Mutating a nanobody against a Paracoccus helix-turn-helix

The target is the helix-turn-helix of a DDE superfamily endonuclease from Paracoccus: MSQERIFDRRRSASVARRGHVHAIDRDAFLRRWSLLMIASFSTREQCAVYFDVTYQTSCNWFDGLCRPYGDIVDHAVATLPRYAEIMQGR

The starting nanobody, numbered sequentially along its chain, is: EVQLVESGGGLVQPGGSLTLSCAASGSLSSFSTLAWYRQAPGKKRELVAGINSRGVTYYMDSVKGRFTISRDNAKNSVYLQMNSLRAEDTAVYYCAAKYRFSPGYDYWGQGTLVTVSS

The two are predicted to dock like this:
């Protein structure tokens, strides 16, 4: 049965705070990463040049379609002024 | 240690062209990103153009279509072809290079002055 509608995806609020709502956490991360890219770079090309990735990877980040590897995240934490605000809510 | 030396600056009339060159004393192939920055008197240094190791280029809006960045790893050089120059392009132009994952640019040149004046 692959069509469980809600459920669960689905998770109670309190369980979500302590459980592993990975799909939801992933989506939130992808949205925040996309917002960080939009806030930090004027174009997808600028982002690709900065992180030394392909144009398509930069586009996928802007569109919230894929996540960066950890080395990219470490670089962003160290260098992008709005990282704490956007990724960490500060 | 790698040194970057810019050349090709000078005085040029509006509408003219210049080619800036940046020679590296070491291998450019080790750098992920090469860039040209500029700084006009009383203004902040700004990114003009960049090129990564995959050949993706970036240009600030005011220079798109007029400037072209290129890198030649075999000659350890990066270039900025500047066409249709305007008075607003007057600045000291700096070459910069960084390794992938460096927190900032690892090497900067000393700059070359470009003056666009009638």
């Amino acid at each position: 049965m692959s069509q469980e509608r809600i459920f669960d995806r689905r998770r109670s609020a309190s369980v979500a705070r302590r459980g592993h709502v990975h799909a939801i956490d992933r989506d939130a991360f992808l949205r925040r990463w996309s917002l960080l890219m939009i806030a930090s770079f004027s174009t997808r090309e600028q982002c690709a040049v900065y992180f030394d990735v392909t144009y398509q990877t930069s586009c996928n980040w802007f569109d919230g379609l894929c996540r960066p590897y950890g080395d990219i995240v470490d670089h962003a934490v160290a260098t992008l002024p709005r990282y704490a605000e956007i990724m960490q809510g500060r | 240690e790698v040194q970057l030396v810019e050349s090709g600056g000078g005085l040029v009339q509006p509408g003219g062209s210049l080619t800036l060159s940046c020679a590296a004393s070491g291998s450019l192939s080790s750098f992920s990103t090469l860039a040209w920055y500029r700084q006009a008197p009383g203004k902040k240094r700004e990114l003009v153009a960049g090129i990564n190791s995959r050949g993706v280029t970036y240009y600030m809006d005011s220079v798109k279509g007029r400037f072209t960045i290129s890198r030649d790893n075999a000659k350890n050089s990066v270039y900025l072809q500047m066409n249709s120059l305007r008075a607003e392009d007057t600045a000291v132009y700096y070459c910069a290079a960084k390794y992938r994952f460096s927190p900032g640019y690892d090497y900067w040149g000393q700059g070359t002055l470009v003056t666009v004046s009638s």

All structures and binding outcomes here come from a model, and none is measured.

Problem: What does R100F, in the binder's CDR3 loop, do to the starting design?

Solution: Predicted affinity falls, so the starting design remains the current lead. Arginine forms a salt bridge with target D52 and hydrogen-bonds to its backbone. Phenylalanine rests against D52 and I72 but can make neither polar interaction, which probably explains the loss.

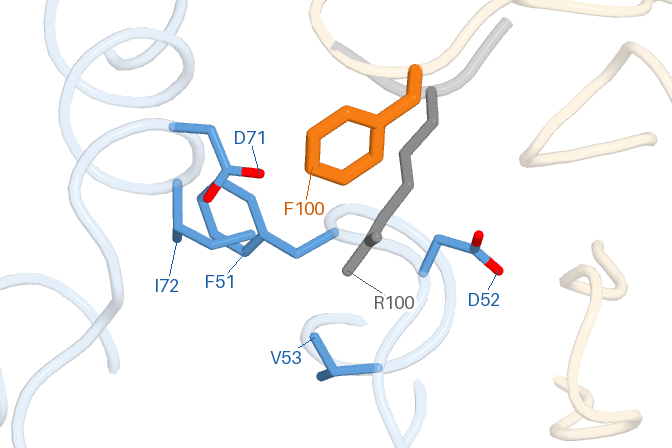
R100F beside target D52 and I72, with the old side chain gray, the new one orange and target residues blue. Here and below, any dashes link polar atoms that lie close in one sampled model; only those that persist from model to model count as bonds in the text.

Problem: How do S32A in CDR1, I51V in CDR2 and K98R in CDR3 fare together?

Solution: They are expected to enhance affinity, and all enter the current lead. Where lysine only grazes target Y50, R98 lies against it and hydrogen-bonds to its backbone. Binder R100 also gains a bond to the target's F51 backbone. Positions 32 and 51 keep their contacts, making arginine's reach a plausible cause, though this step does not isolate it.

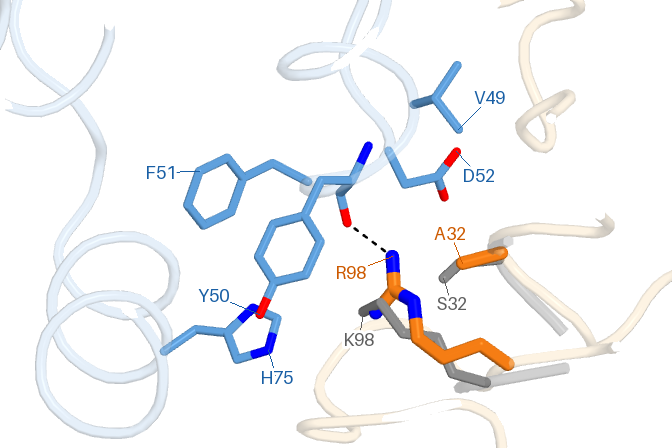
K98R and S32A with target Y50, F51 and D52.

Problem: What happens when Y58S removes a ring from CDR2?

Solution: Predicted affinity holds about level, and the mutation is set aside. Serine meets target E45 and Q46 as tyrosine does, suggesting the ring is dispensable.

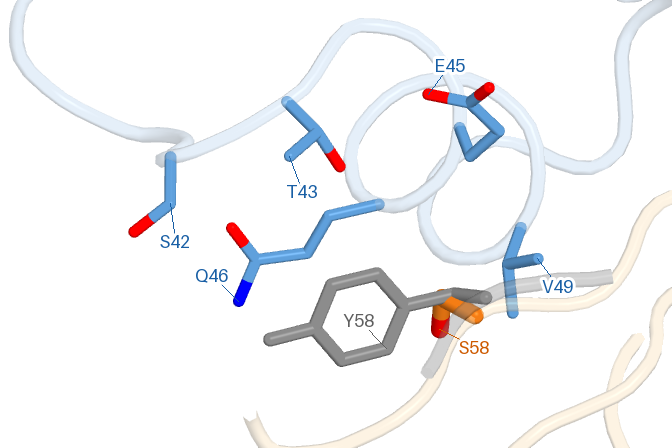
Y58S beside target E45 and Q46.

Problem: Does S102A, in CDR3, make a difference?

Solution: It is computed to be roughly neutral and is not kept. The hydrogen bond to target H75 comes from the binder's backbone, so alanine preserves it. Elsewhere, binder T33 loses its bond to target V49 at no apparent cost.

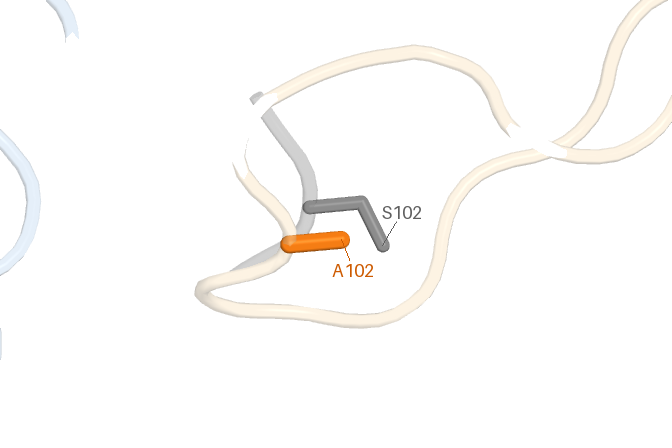
S102A, with no target residue near enough to draw.

Problem: What follows from R100G, which deletes a CDR3 side chain?

Solution: The variant scores below the current lead. Arginine leans on target D52 and bonds to the F51 and D52 backbone, whereas glycine merely brushes H75. Lost hydrogen bonds and a looser loop may both contribute.

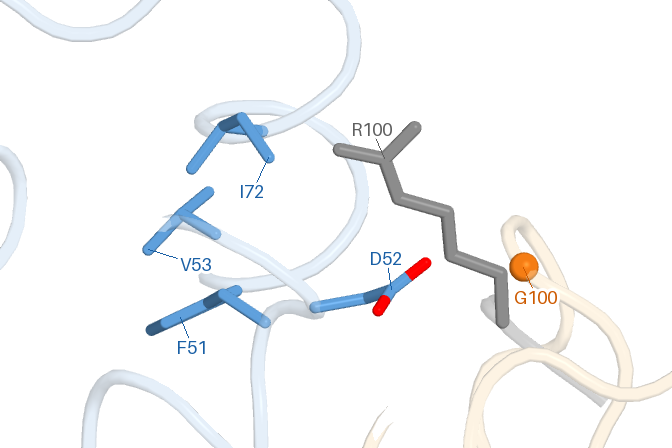
R100G with target F51 and D52.

Problem: What about T33S, V56T and F101Y, one in each binding loop?

Solution: The combination is computed to be unfavorable. S33 keeps the bond to the target's V49 backbone but no longer nestles against that residue, and T56 loses valine's contacts with V49 and Y55. Y101 trades a bond to target H75 for one to D71. Poorer nonpolar coverage of V49 may be the cost.

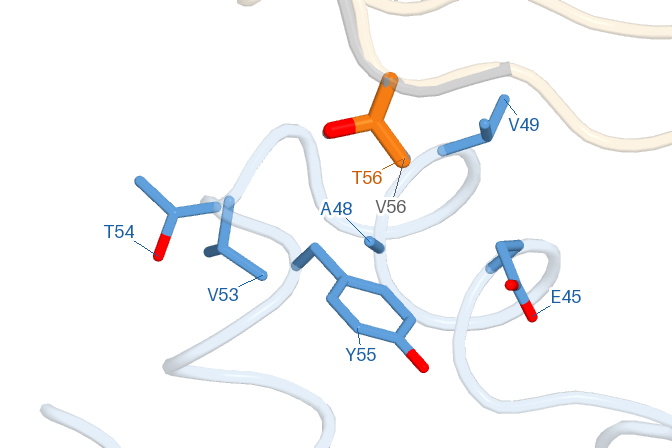
V56T among target E45, A48, V49 and Y55.

Problem: How does the binder respond to A32T, R100H and P103N?

Solution: Predicted affinity falls sharply. T32 still meets target D52 and N103 remains peripheral, but H100 has no lasting contact, and binder S102 loses its bond to target H75. Histidine may be too short to reach the F51 and D52 backbone as arginine does.

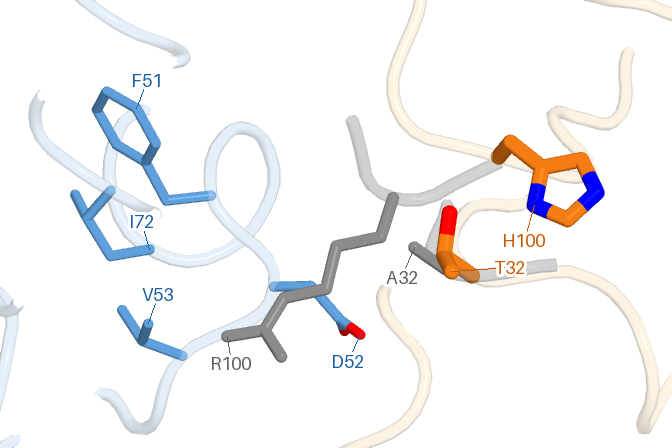
R100H and A32T near target F51 and D52.

Problem: What if CDR2 becomes more hydrophobic through N52V, R54L and V56W?

Solution: This variant scores far below the current lead. The model cannot place it reliably, so its contacts are unknown. In the lead, binder N52 bonds to the target backbone at A48 and V53, and R54 does so at D52. Valine and leucine side chains cannot do this, and tryptophan may crowd the space V56 occupies.

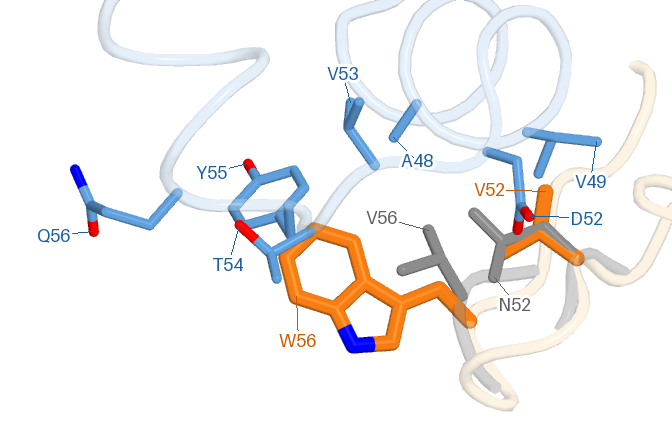
V56W and N52V laid onto the earlier design's pose, near target A48, V49 and V53.

Problem: Where do R54M, Y58Q and R98W take the design?

Solution: They are expected to reduce affinity greatly. M54 stays against target V53 and T54 but gives up the bond to D52, while W98 loses hold of Y50. Q58 adds contact with target V49, and binder R100 gains a salt bridge to D71, but these apparently cannot replace the missing bonds to the target backbone.

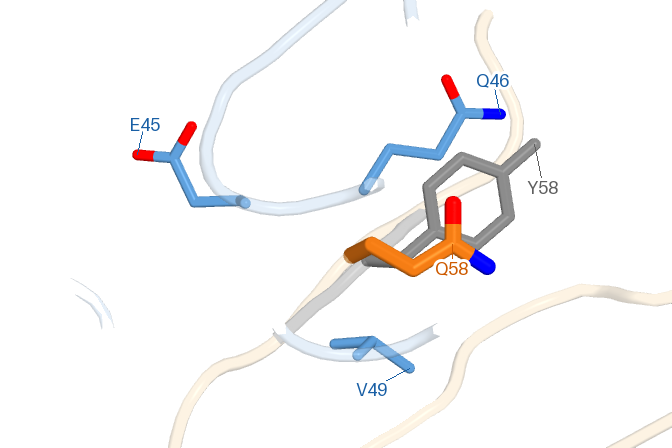
Y58Q near target E45, Q46 and V49, with the old binder laid onto the new pose.

Problem: What happens when Y58S and S102A return alongside P103L?

Solution: Predicted affinity rises, and all three join the current lead. S58 and A102 preserve the earlier contacts. Proline skims target Y50, H75 and T79, while leucine skims A78 and T79. Since the other mutations are each neutral alone, leucine or the combination seems responsible, but these faint contacts do not explain the gain.

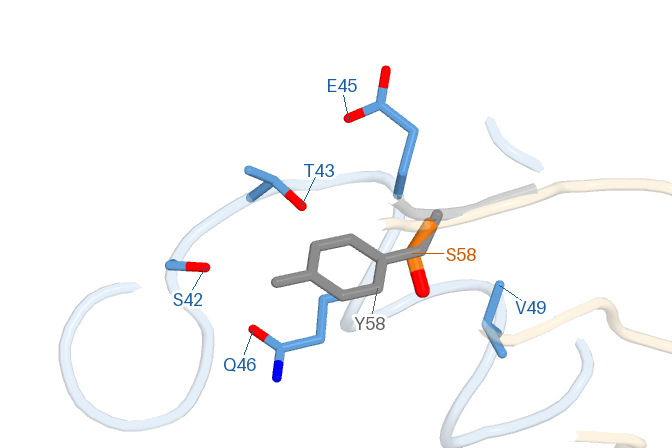
Y58S with target E45, Q46 and V49.

Problem: How do three aromatic replacements, V56Y, S58Y and L103H, perform?

Solution: They are computed to be strongly unfavorable. Y58 adds target V49, and H103 settles against A78 and T79. However, Y56 leaves valine's site on target E45, A48 and V49 for T54 and Y55. That helical patch may have too little room for a ring.

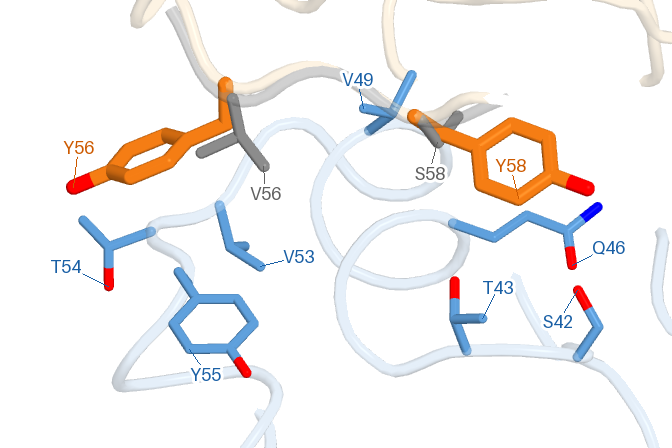
V56Y and S58Y near target Q46, V49, T54 and Y55.

Problem: What is the effect of R54N, R98G and A102S?

Solution: Predicted affinity drops. N54 touches only target T54, losing the bond to D52, and G98 cannot reach Y50. Binder R100 also loses its bond to target F51, while S102 keeps the one to H75. Shortening the arginines probably loosens the grip on this stretch of backbone.

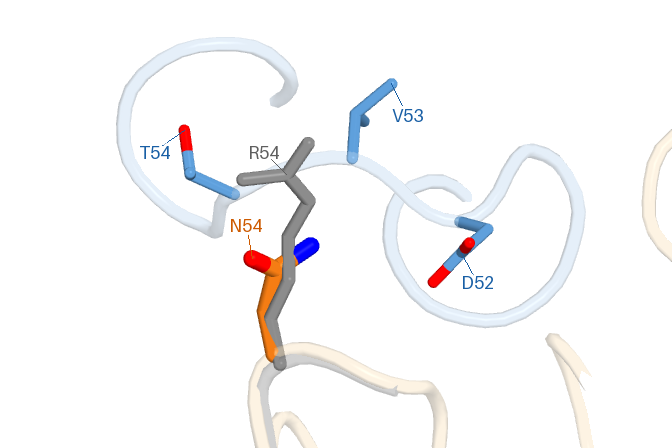
R54N beside target D52, V53 and T54.

Problem: How does F101H, exchanging one CDR3 ring for another, compare?

Solution: It scores below the current lead. Phenylalanine lies across target D71, I72 and H75. Histidine hydrogen-bonds to D71 but leaves the others, and binder R100 loses its bond to the target's D52 backbone. Nonpolar coverage of this helix seems worth more than the new polar bond.

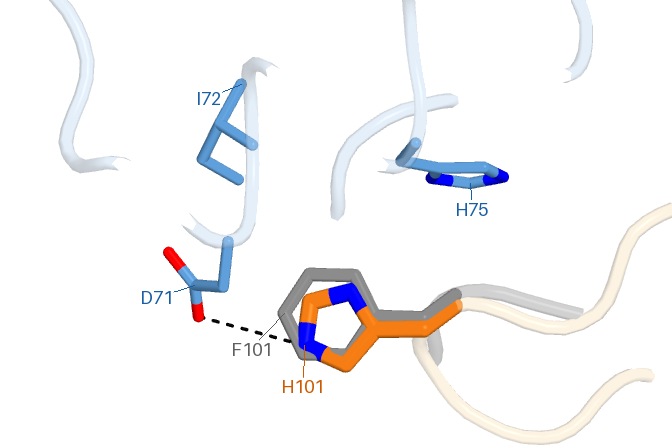
F101H with target D71, I72 and H75.

Problem: What do G50V, N52E and V56I do in CDR2?

Solution: Predicted affinity falls steeply, and no dependable binding arrangement emerges. All three enlarge residues that sit by target V49, so crowding is plausible. Glutamate also lacks asparagine's hydrogen-bond donor and would bring negative charge near target D52.

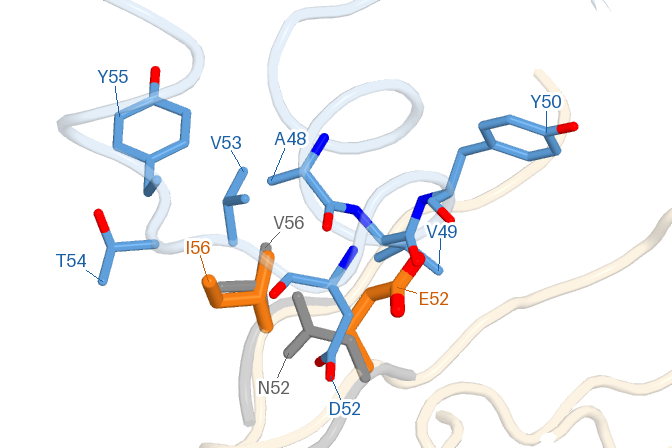
N52E and V56I laid onto the earlier design's pose, near target A48, V49 and D52.

Problem: What comes of combining R54N, V56T and R98K?

Solution: The set is expected to reduce affinity. N54 bonds to the target backbone at V53 instead of D52, and T56 keeps V49 but loses E45 and A48. K98 retains the bond to target Y50 here, so the contacts point tentatively toward the CDR2 mutations.

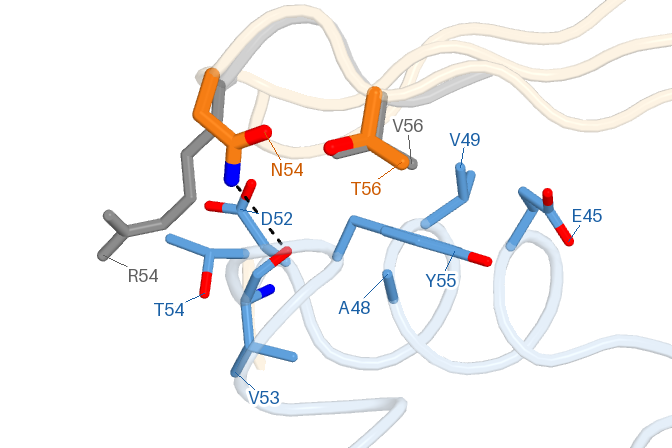
V56T and R54N near target E45, A48, V49 and V53.

Problem: How does a step with S58F, Y99R and A102G turn out?

Solution: It is computed to be unfavorable. F58 and G102 keep their predecessors' contacts, and position 99 has no persistent partner before or after. Elsewhere, binder T33 and R100 lose bonds to target V49 and D52, and binder F101 slips off I72. The effect may be indirect, perhaps through altered CDR3 shape.

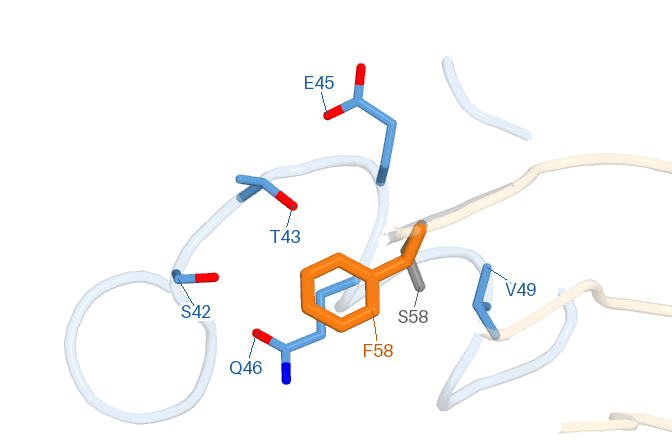
S58F beside target E45 and Q46.

Problem: What does F101G do on its own?

Solution: Predicted affinity declines. Glycine gives up the ring's contacts with target D71, I72 and H75. Binder L103 moves against target A78 and T79, and binder R100 gains a salt bridge to D52 while losing its bond to F51. These adjustments apparently cannot make up for the ring.

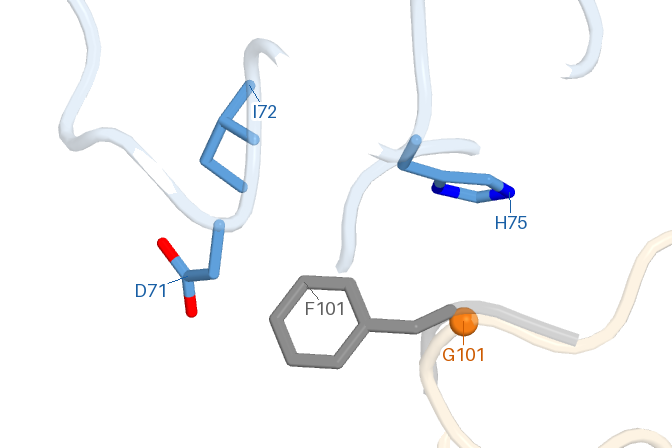
F101G with target D71, I72 and H75.

Problem: What happens when T33V swaps a CDR1 hydroxyl for a methyl group?

Solution: The variant scores above the current lead and replaces it. Threonine hydrogen-bonds to the backbone of target V49, whereas the similarly shaped valine presses against that residue. A nonpolar match probably pays better here, since burying a hydroxyl costs its bonds to water.

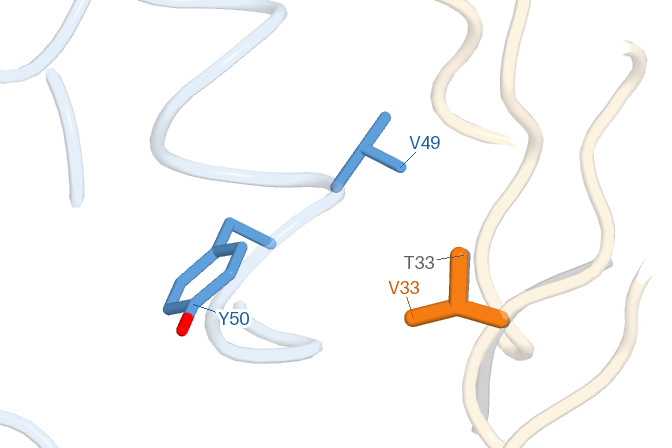
T33V beside target V49 and Y50.

Problem: How does the charge reversal R98D affect the design?

Solution: It is expected to reduce affinity severely. Aspartate loses arginine's contact and hydrogen bond with target Y50, and binder R100 lets go of target F51 and D52. A short, negative side chain cannot donate to a backbone carbonyl, and R98 may also help position R100.

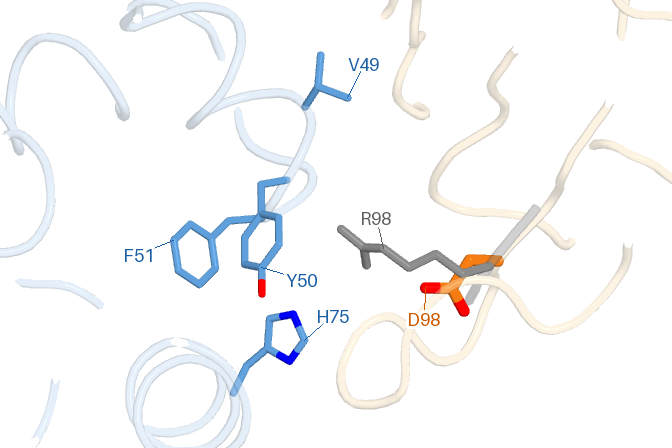
R98D near target Y50, F51 and H75.

The best design overall carries S32A, T33V, I51V, Y58S, K98R, S102A and P103L. Its predicted affinity is far above that of the start, and its interface is modelled with confidence.

Final sequence: EVQLVESGGGLVQPGGSLTLSCAASGSLSSFAVLAWYRQAPGKKRELVAGVNSRGVTSYMDSVKGRFTISRDNAKNSVYLQMNSLRAEDTAVYYCAARYRFALGYDYWGQGTLVTVSS

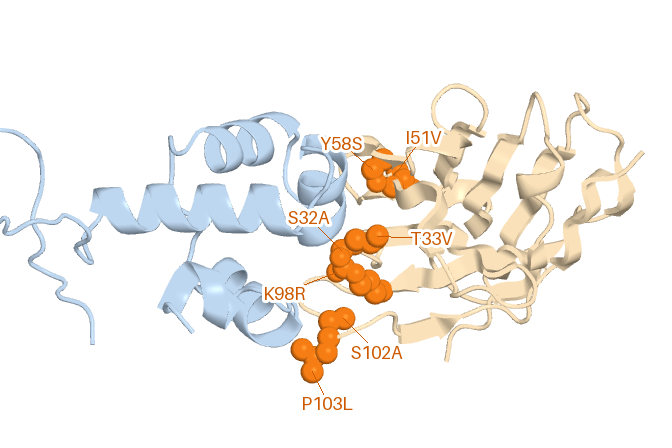
The final complex, with the target pale blue, the binder pale orange and side chains that differ from the start as orange spheres.

The predictions favor a binder that donates hydrogen bonds to the target backbone from A48 to V53. Binder N52, R54, R98 and R100 do this, while binder S53 bonds to target D52. Single mutations support arginine at 98 and 100; the case for N52 and R54 rests on combined steps.

Around this polar core, the model prefers valine at binder positions 33 and, less certainly, 56 against target V49, and phenylalanine at 101 across target D71, I72 and H75. Binder position 58 accepts serine or tyrosine, and 102, which bonds through its backbone, accepts serine or alanine. The predictions argue against replacing the arginines, placing acid at 98, crowding CDR2 around 52 and 56, or trading nonpolar contact at 33 or 101 for a hydrogen bond.